The target is a C40 family peptidase from Clostridium perfringens.

Target sequence: MGRPYVFGATGPDSFDCSGFTSYVYRNAVGREITRTTYTQINQGRPVSRDQLQPGDLVFTNGVGHVGIYVGGGNMIHAARPGVGVIVGPIYNFSSARRIL

Starting nanobody, numbered sequentially along the chain: QVQLVESGGGSVQAGGSLRLSCAASGNTSSILIVGWFRQAPGKEREGVAALLRRIGFAYYADSVKGRFTVSLDNAKNTVYLQMNSLKPEDTALYYCAAIIPGDEVEILKAEDYNYWGQGTQVTVSA

Structure prediction before any mutation:
Amino acid sequence: MGRPYVFGATGPDSFDCSGFTSYVYRNAVGREITRTTYTQINQGRPVSRDQLQPGDLVFTNGVGHVGIYVGGGNMIHAARPGVGVIVGPIYNFSSARRIL
Amino acid sequence: QVQLVESGGGSVQAGGSLRLSCAASGNTSSILIVGWFRQAPGKEREGVAALLRRIGFAYYADSVKGRFTVSLDNAKNTVYLQMNSLKPEDTALYYCAAIIPGDEVEILKAEDYNYWGQGTQVTVSA
């Protein structure tokens, strides 16, 4: 199983990419963050790729997608429709933000 | 190499609780995700929960959400599955499993896990 990707969803039954990051922050950290990639990309402070730490928000394809860095060059994200929550390499890195 | 050993299984009446342990040894620093899976007789192995060690995030299957909790003791390299409000349908052989970074993985998909324990039996009577 993976949770289905549904645009606009924030969990727990389905997610889009920024809904998933909001869910993780709310449930793992107790922290609320904004809901969309367009607003999440402006939260916290900027982080370069070589300075990533677990928990950082990672944006790919500009503002097109967001996940959470989990170390070792990998992020957790709701990748695309039909594919649930996955962990995998960061493709097409654009920027990163540190909230914590 | 990573070795995983489950313990804590047993028999309990419906409504009861059990805590399973998954002790990891070997190259444990490389483990990215620890997952709990279960297999009832005649059924396929299904994902129960997964823990992303480095961010402390636990993800649960719908069937156990609110009843099961995953936690980590880093000092002992041990992951726990606390199972509360147990039901007869929770009866199964429970496995822990681990992923080391590499390919893209779905976090509750058994086929994507690299290392497996031998399993511990949980039996819940009505």

Every structure and binding outcome here is a computational prediction, and none has been measured.

Problem. Is there any binding benefit from changing the binder's Arg54 to Lys, in CDR2?

Solution. No predicted benefit, and no harm. Arginine rests against the target's Pro54, and lysine does likewise. Either long side chain apparently serves, and the starting design remains the incumbent, the best so far.

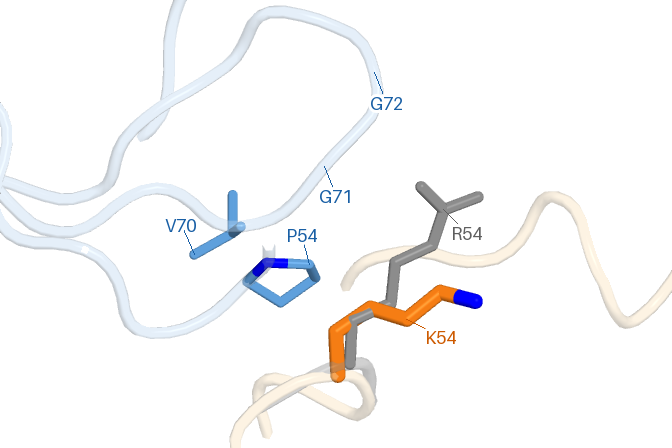
Arg54 to Lys near target Pro54 and Val70, with the old side chain gray, the new one orange and target residues blue. Each close-up shows one of several predicted models, with close polar atoms joined by dashes; the description keeps to bonds found in a majority of the models.

Problem. With Leu52 to Ile, also in CDR2, would the binder hold the target more firmly?

Solution. Yes, more firmly, by prediction. Both side chains lie against the target's Val70 and Ile76, hydrophobic residues on its strands. The partners are unchanged, so the gain may come from how isoleucine, which branches closer to the backbone, fits between them. This design becomes the incumbent.

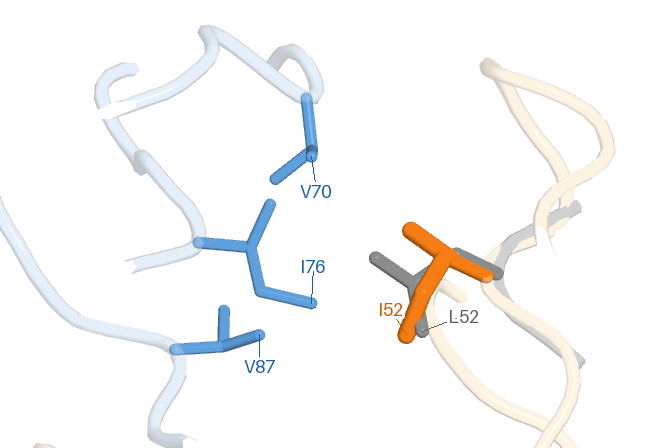
Leu52 to Ile beside target Val70, Ile76 and Val87.

Problem. Would you expect Ile55 to His, in CDR2, to loosen the binder's hold?

Solution. Yes, the modelled hold loosens. Isoleucine touches the target's Pro54, Ile68 and Val70. Histidine no longer reaches Ile68, and the binder's Arg54 also loses a contact with target Val70. A flat, polar ring probably suits this greasy patch poorly, and Ile55 stays.

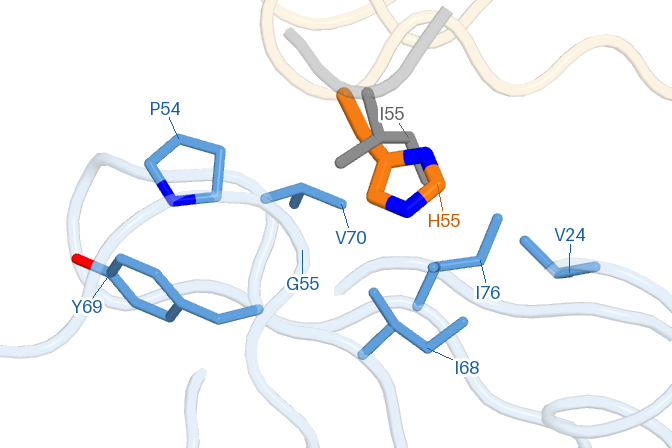
Ile55 to His among target Pro54, Ile68 and Val70.

Problem. How is the thermodynamic favourability of binding affected by Gly102 to Asp, in CDR3?

Solution. It is predicted to be essentially unaffected. Glycine only grazes the target's Pro89, and aspartate finds no lasting partner. Elsewhere, the binder's Tyr59 stops leaning on target Arg3, and its Asp62 loses a salt bridge to that arginine. Its Lys65 also moves away from Arg3's like charge, which may compensate. The incumbent stands.

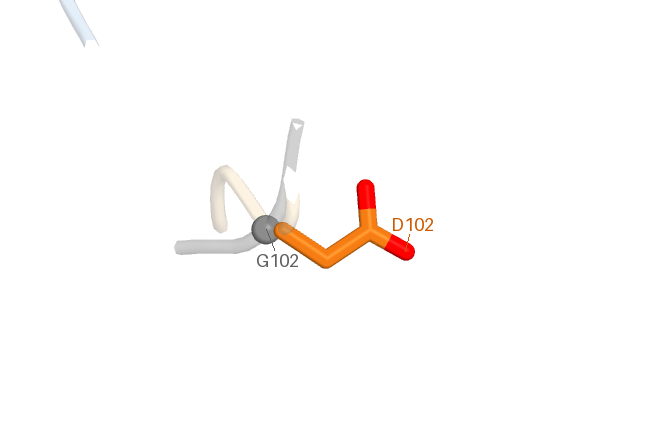
Gly102 to Asp, with no target residue near enough to draw.

Problem. True or false: a design with Leu32 to Ile, in CDR1, binds about as well as the incumbent.

Solution. True, the two are computed to bind about equally. Leucine meets the target's Val70 and Asn74, while isoleucine keeps only Val70, and the binder's Tyr59 slips off target Phe15. Neither lost contact seems to matter much. Leu32 is retained.

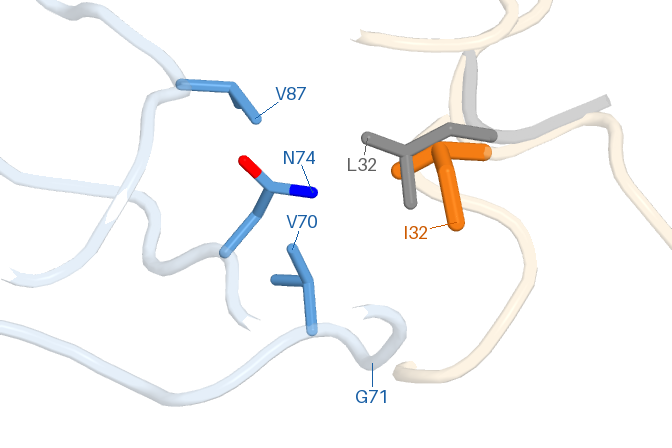
Leu32 to Ile near target Val70 and Asn74.

Problem. What is the expected binding outcome of Leu108 to Tyr, in CDR3?

Solution. Probably diminished binding. Leucine just brushes the target's Met1, whereas tyrosine settles against Met1 and Gly2. The binder's Tyr59 leaves target Phe15, but that also happened harmlessly with Leu32 to Ile. The contacts do not explain the decline, and Leu108 stays.

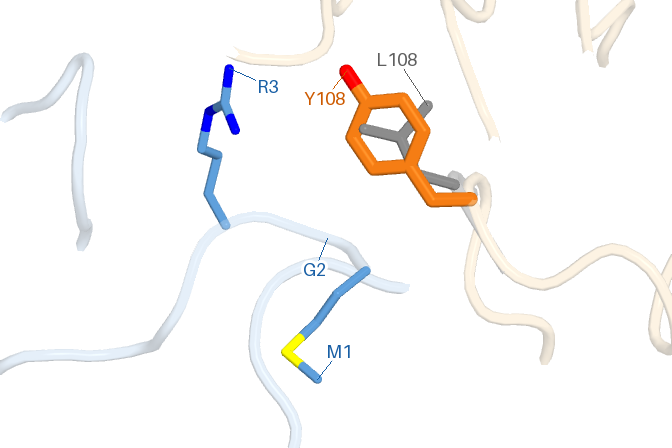
Leu108 to Tyr beside target Met1, Gly2 and Arg3.

Problem. Does binding benefit from Arg54 to Tyr?

Solution. The prediction shows neither benefit nor harm. In the incumbent, arginine touches the target's Pro54 and Val70. Tyrosine keeps only Pro54, and the binder's Tyr59 again parts from target Phe15. Since arginine, lysine and tyrosine fare alike, a positive charge seems unnecessary here. Arg54 remains.

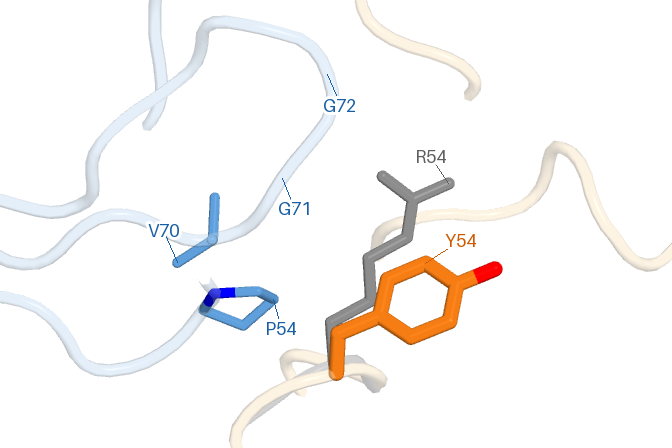
Arg54 to Tyr near target Pro54 and Val70.

Problem. Would Ile52 to Val give the binder a firmer grip?

Solution. No, the predicted grip is about as firm as before. Valine, a carbon shorter, still meets the target's Val70 but falls short of Ile76, and the binder's Tyr59 loses target Phe15. Valine shares isoleucine's early branch, which hints that shape matters more here than reach. The incumbent keeps Ile52.

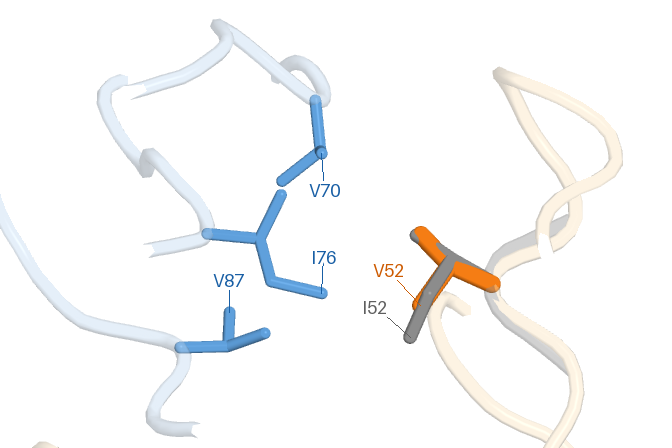
Ile52 to Val beside target Val70, Ile76 and Val87.

Problem. Should Ile52 to Trp be expected to loosen the hold?

Solution. Yes, the predicted hold is far weaker. Where isoleucine nestles against the target's Val70 and Ile76, tryptophan leaves the binder without a reliable modelled placement, so its contacts cannot be read. The large double ring is probably too much for a space that accepts aliphatic side chains. Ile52 stays.

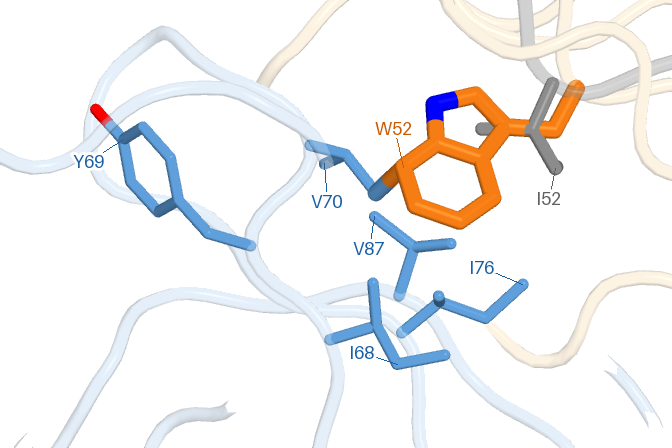
Ile52 to Trp with target Val70, Ile76 and their neighbours.

Problem. What does Tyr59 to Asp, in CDR2, do to the favourability of binding?

Solution. The computed favourability goes up. Tyrosine hydrogen-bonds to the backbone of target Arg3 and lies against Arg3, Phe15 and Val85. Aspartate trades all this for a salt bridge with Arg3. The binder's Arg54 and Phe57 also let go of target Val70 and Ala28, respectively. Pairing with the arginine's charge appears to be worth more than the lost packing. The new incumbent carries Ile52 and Asp59.

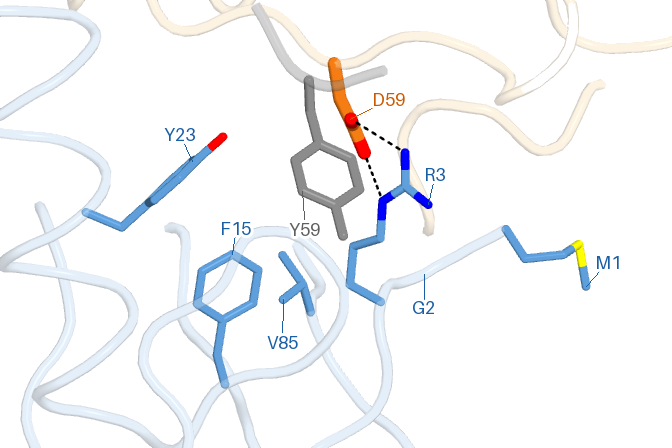
Tyr59 to Asp near target Arg3, Phe15 and Val85.

Problem. Claim: a design with Asp103 to Pro, in CDR3, and the incumbent bind about equally. True or false?

Solution. False; the variant is predicted to bind worse. Aspartate skims the target's Val87, Gly88 and Pro89, and proline skims Val87 and Pro89. The binder's Phe57 regains target Ala28 and its Pro101 reaches target Gly72, so lost packing is an unlikely cause. Proline may instead constrain the loop unfavourably. Asp103 is kept.

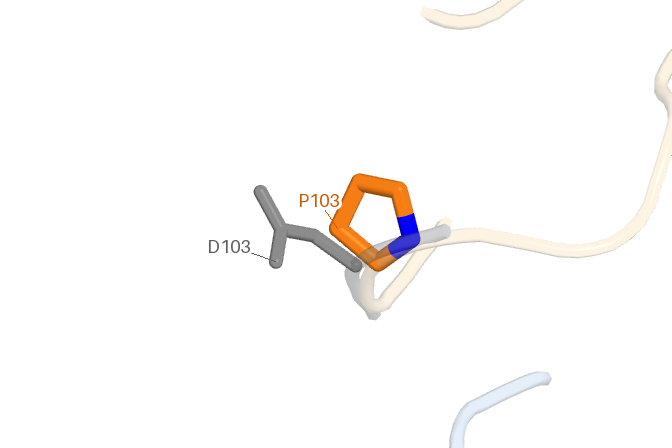
Asp103 to Pro, with no target residue close enough to be shown.

Problem. What should we expect for binding from Ile55 to Trp?

Solution. Probably much diminished binding. Tryptophan keeps isoleucine's target partners, Pro54, Ile68 and Val70, and adds Val24 and Gly55. The binder's Phe57 also gains target Ala28, and its Asp59 gains target Met1. But the binder's Ile52, Arg54 and Phe57 lose target Ile76, Pro54 and Phe20, respectively. The bulky ring seems to pry its neighbours off the hydrophobic patch. Ile55 stays, having outperformed both ring-bearing replacements.

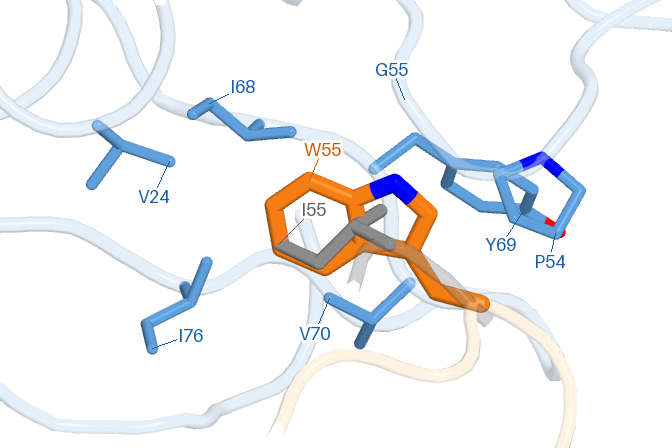
Ile55 to Trp among target Val24, Pro54, Gly55, Ile68 and Val70.

Problem. Is anything gained in binding from Asp59 to Glu?

Solution. Nothing is gained or lost in the prediction. Glutamate preserves the salt bridge with the target's Arg3, and the binder's Phe57 picks up target Ala28. The negative charge seems to count for more than the length of the side chain bearing it. Asp59 remains.

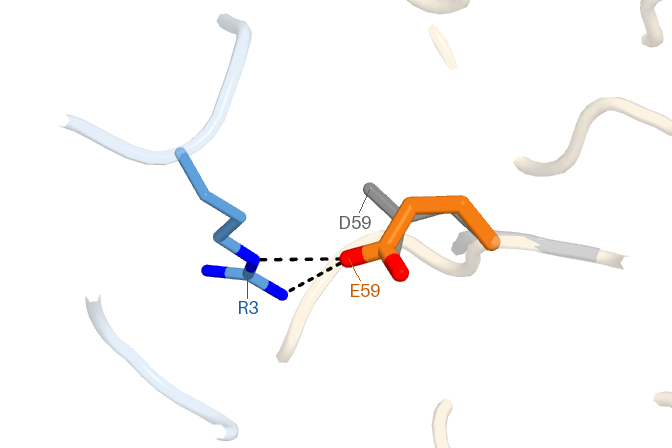
Asp59 to Glu facing target Arg3.

Problem. Now that the incumbent has Asp59, would Leu108 to Tyr make it hold on more firmly?

Solution. No, less firmly, according to the model. Tyrosine exchanges leucine's faint contact with target Met1 for contact with Val85, and the binder shifts position. Its Leu32 gains target Val87, and its Ile107 gains packing and a backbone hydrogen bond with target Val85. Meanwhile its Phe57 comes off target Ile76, and its Val105 stops packing against target Val87. Those losses may outweigh the gains, though they did not accompany tyrosine's earlier decline. Leu108 stays.

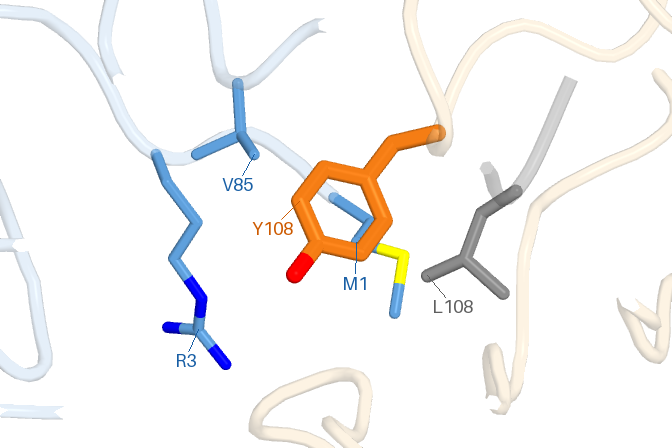
Leu108 to Tyr near target Met1, Arg3 and Val85.

Problem. Would you expect the hold to loosen with Leu108 to Lys?

Solution. Yes, it is predicted to loosen greatly. Leucine is at least marginally in contact with the target's Met1, while lysine has no consistent partner. Other binder residues gain: Arg54 meets target Val70, and Glu106 and Ile107 hydrogen-bond to the backbone of target Gly84 and Val85, respectively. These contacts leave the drop unexplained. Leucine may support the shape of CDR3 in a way that neither lysine nor tyrosine can, and it is retained.

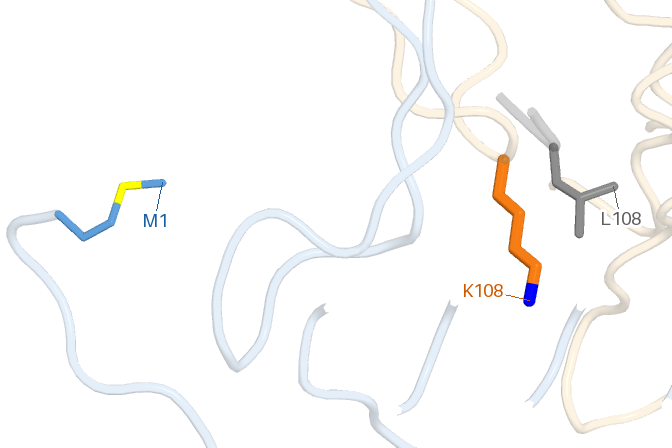
Leu108 to Lys beside target Met1.

Problem. How does the favourability of binding respond to Glu106 to Trp, in CDR3?

Solution. It rises in the prediction. Glutamate offers a hydrogen bond to the backbone of target Gly2. Tryptophan spreads across the target's Met1, Gly2, Val83 and Ile86, and hydrogen-bonds to the backbone of Val83. This largely nonpolar site seems to have room for a broad ring that buries surface while still making a polar link. Trp106 joins Ile52 and Asp59 in the incumbent.

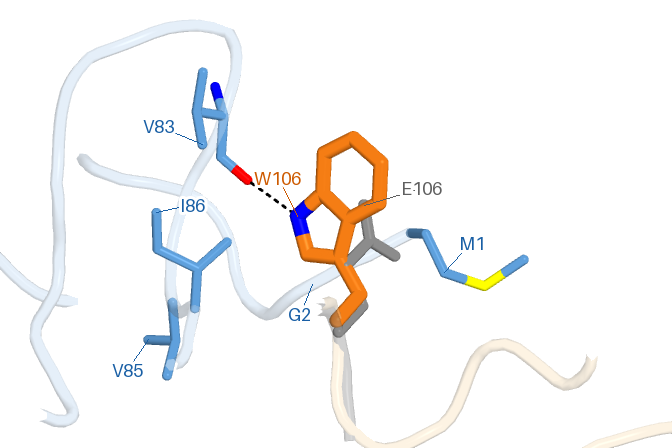
Glu106 to Trp among target Met1, Gly2, Val83 and Ile86.

Problem. True or false: Val105 to Pro, in CDR3, leaves binding about where it is.

Solution. False; predicted binding is far worse. Valine lies against the target's Val87, and their backbones share a hydrogen bond, as neighbouring strands do. With proline, the model finds no trustworthy arrangement of the complex. Proline has no backbone NH and fits strands poorly, so it plausibly disrupts this pairing. Val105 stays.

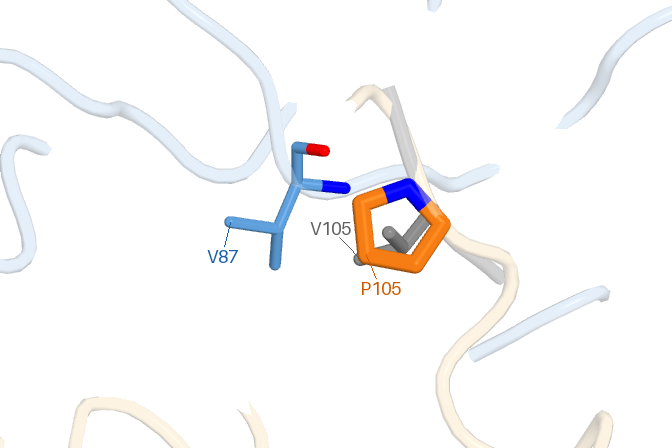
Val105 to Pro next to target Val87.

Problem. What binding outcome is likely from Ile52 to Lys?

Solution. Much weaker binding is expected. Isoleucine sits against the target's Val70 and Ile76, and with lysine the binder's placement becomes too uncertain to interpret. Burying a charge among these hydrophobic side chains would presumably be costly. The incumbent keeps Ile52.

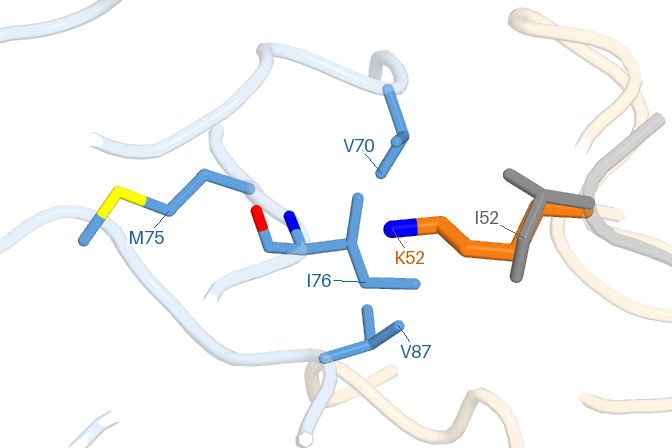
Ile52 to Lys, overlaid on the earlier design's pose, near target Val70, Ile76 and Val87.

Problem. Is there a binding benefit from Val105 to Leu?

Solution. None. It is a large predicted liability. Leucine keeps both the backbone hydrogen bond and the side-chain contact with target Val87, so the contacts give no explanation. Valine's compact, early-branching shape favours an extended backbone, and may supply something that both leucine and proline lack. Val105 is retained.

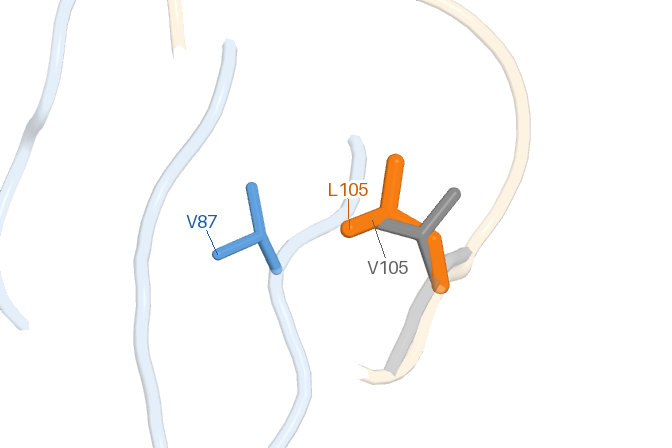
Val105 to Leu next to target Val87.

The best design overall combines Leu52 to Ile, Tyr59 to Asp and Glu106 to Trp. It is predicted to bind far better than the starting nanobody, with a confidently modelled interface.

Final sequence: QVQLVESGGGSVQAGGSLRLSCAASGNTSSILIVGWFRQAPGKEREGVAALIRRIGFADYADSVKGRFTVSLDNAKNTVYLQMNSLKPEDTALYYCAAIIPGDEVWILKAEDYNYWGQGTQVTVSA

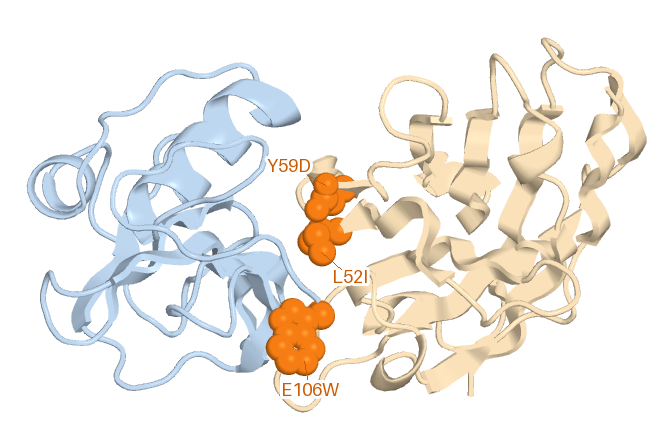
The whole final complex, with the target pale blue, the binder pale orange and the side chains that differ from the start as orange spheres.

The predictions favour a binder that covers the target's hydrophobic patch around Ile68, Val70 and Ile76 with modest aliphatic side chains. That means isoleucine or valine at binder position 52 and isoleucine at 55. Beside them, the binder's Phe57, never varied, lies against target Phe20, Tyr23, Val24 and Ile76. At the target's Arg3, they favour an acidic partner, aspartate or glutamate at binder position 59. In CDR3, they favour valine at 105, paired with the backbone of target Val87, and tryptophan at 106, covering target Met1, Gly2, Val83 and Ile86.

Binder positions 32, 54 and 102 tolerate the replacements tried. The predictions argue against tryptophan or lysine at 52, histidine or tryptophan at 55, proline at 103 or 105, leucine at 105, and tyrosine or lysine in place of Leu108. Extra contacts are no guarantee of better predicted binding, especially when a larger side chain gains them at its neighbours' expense.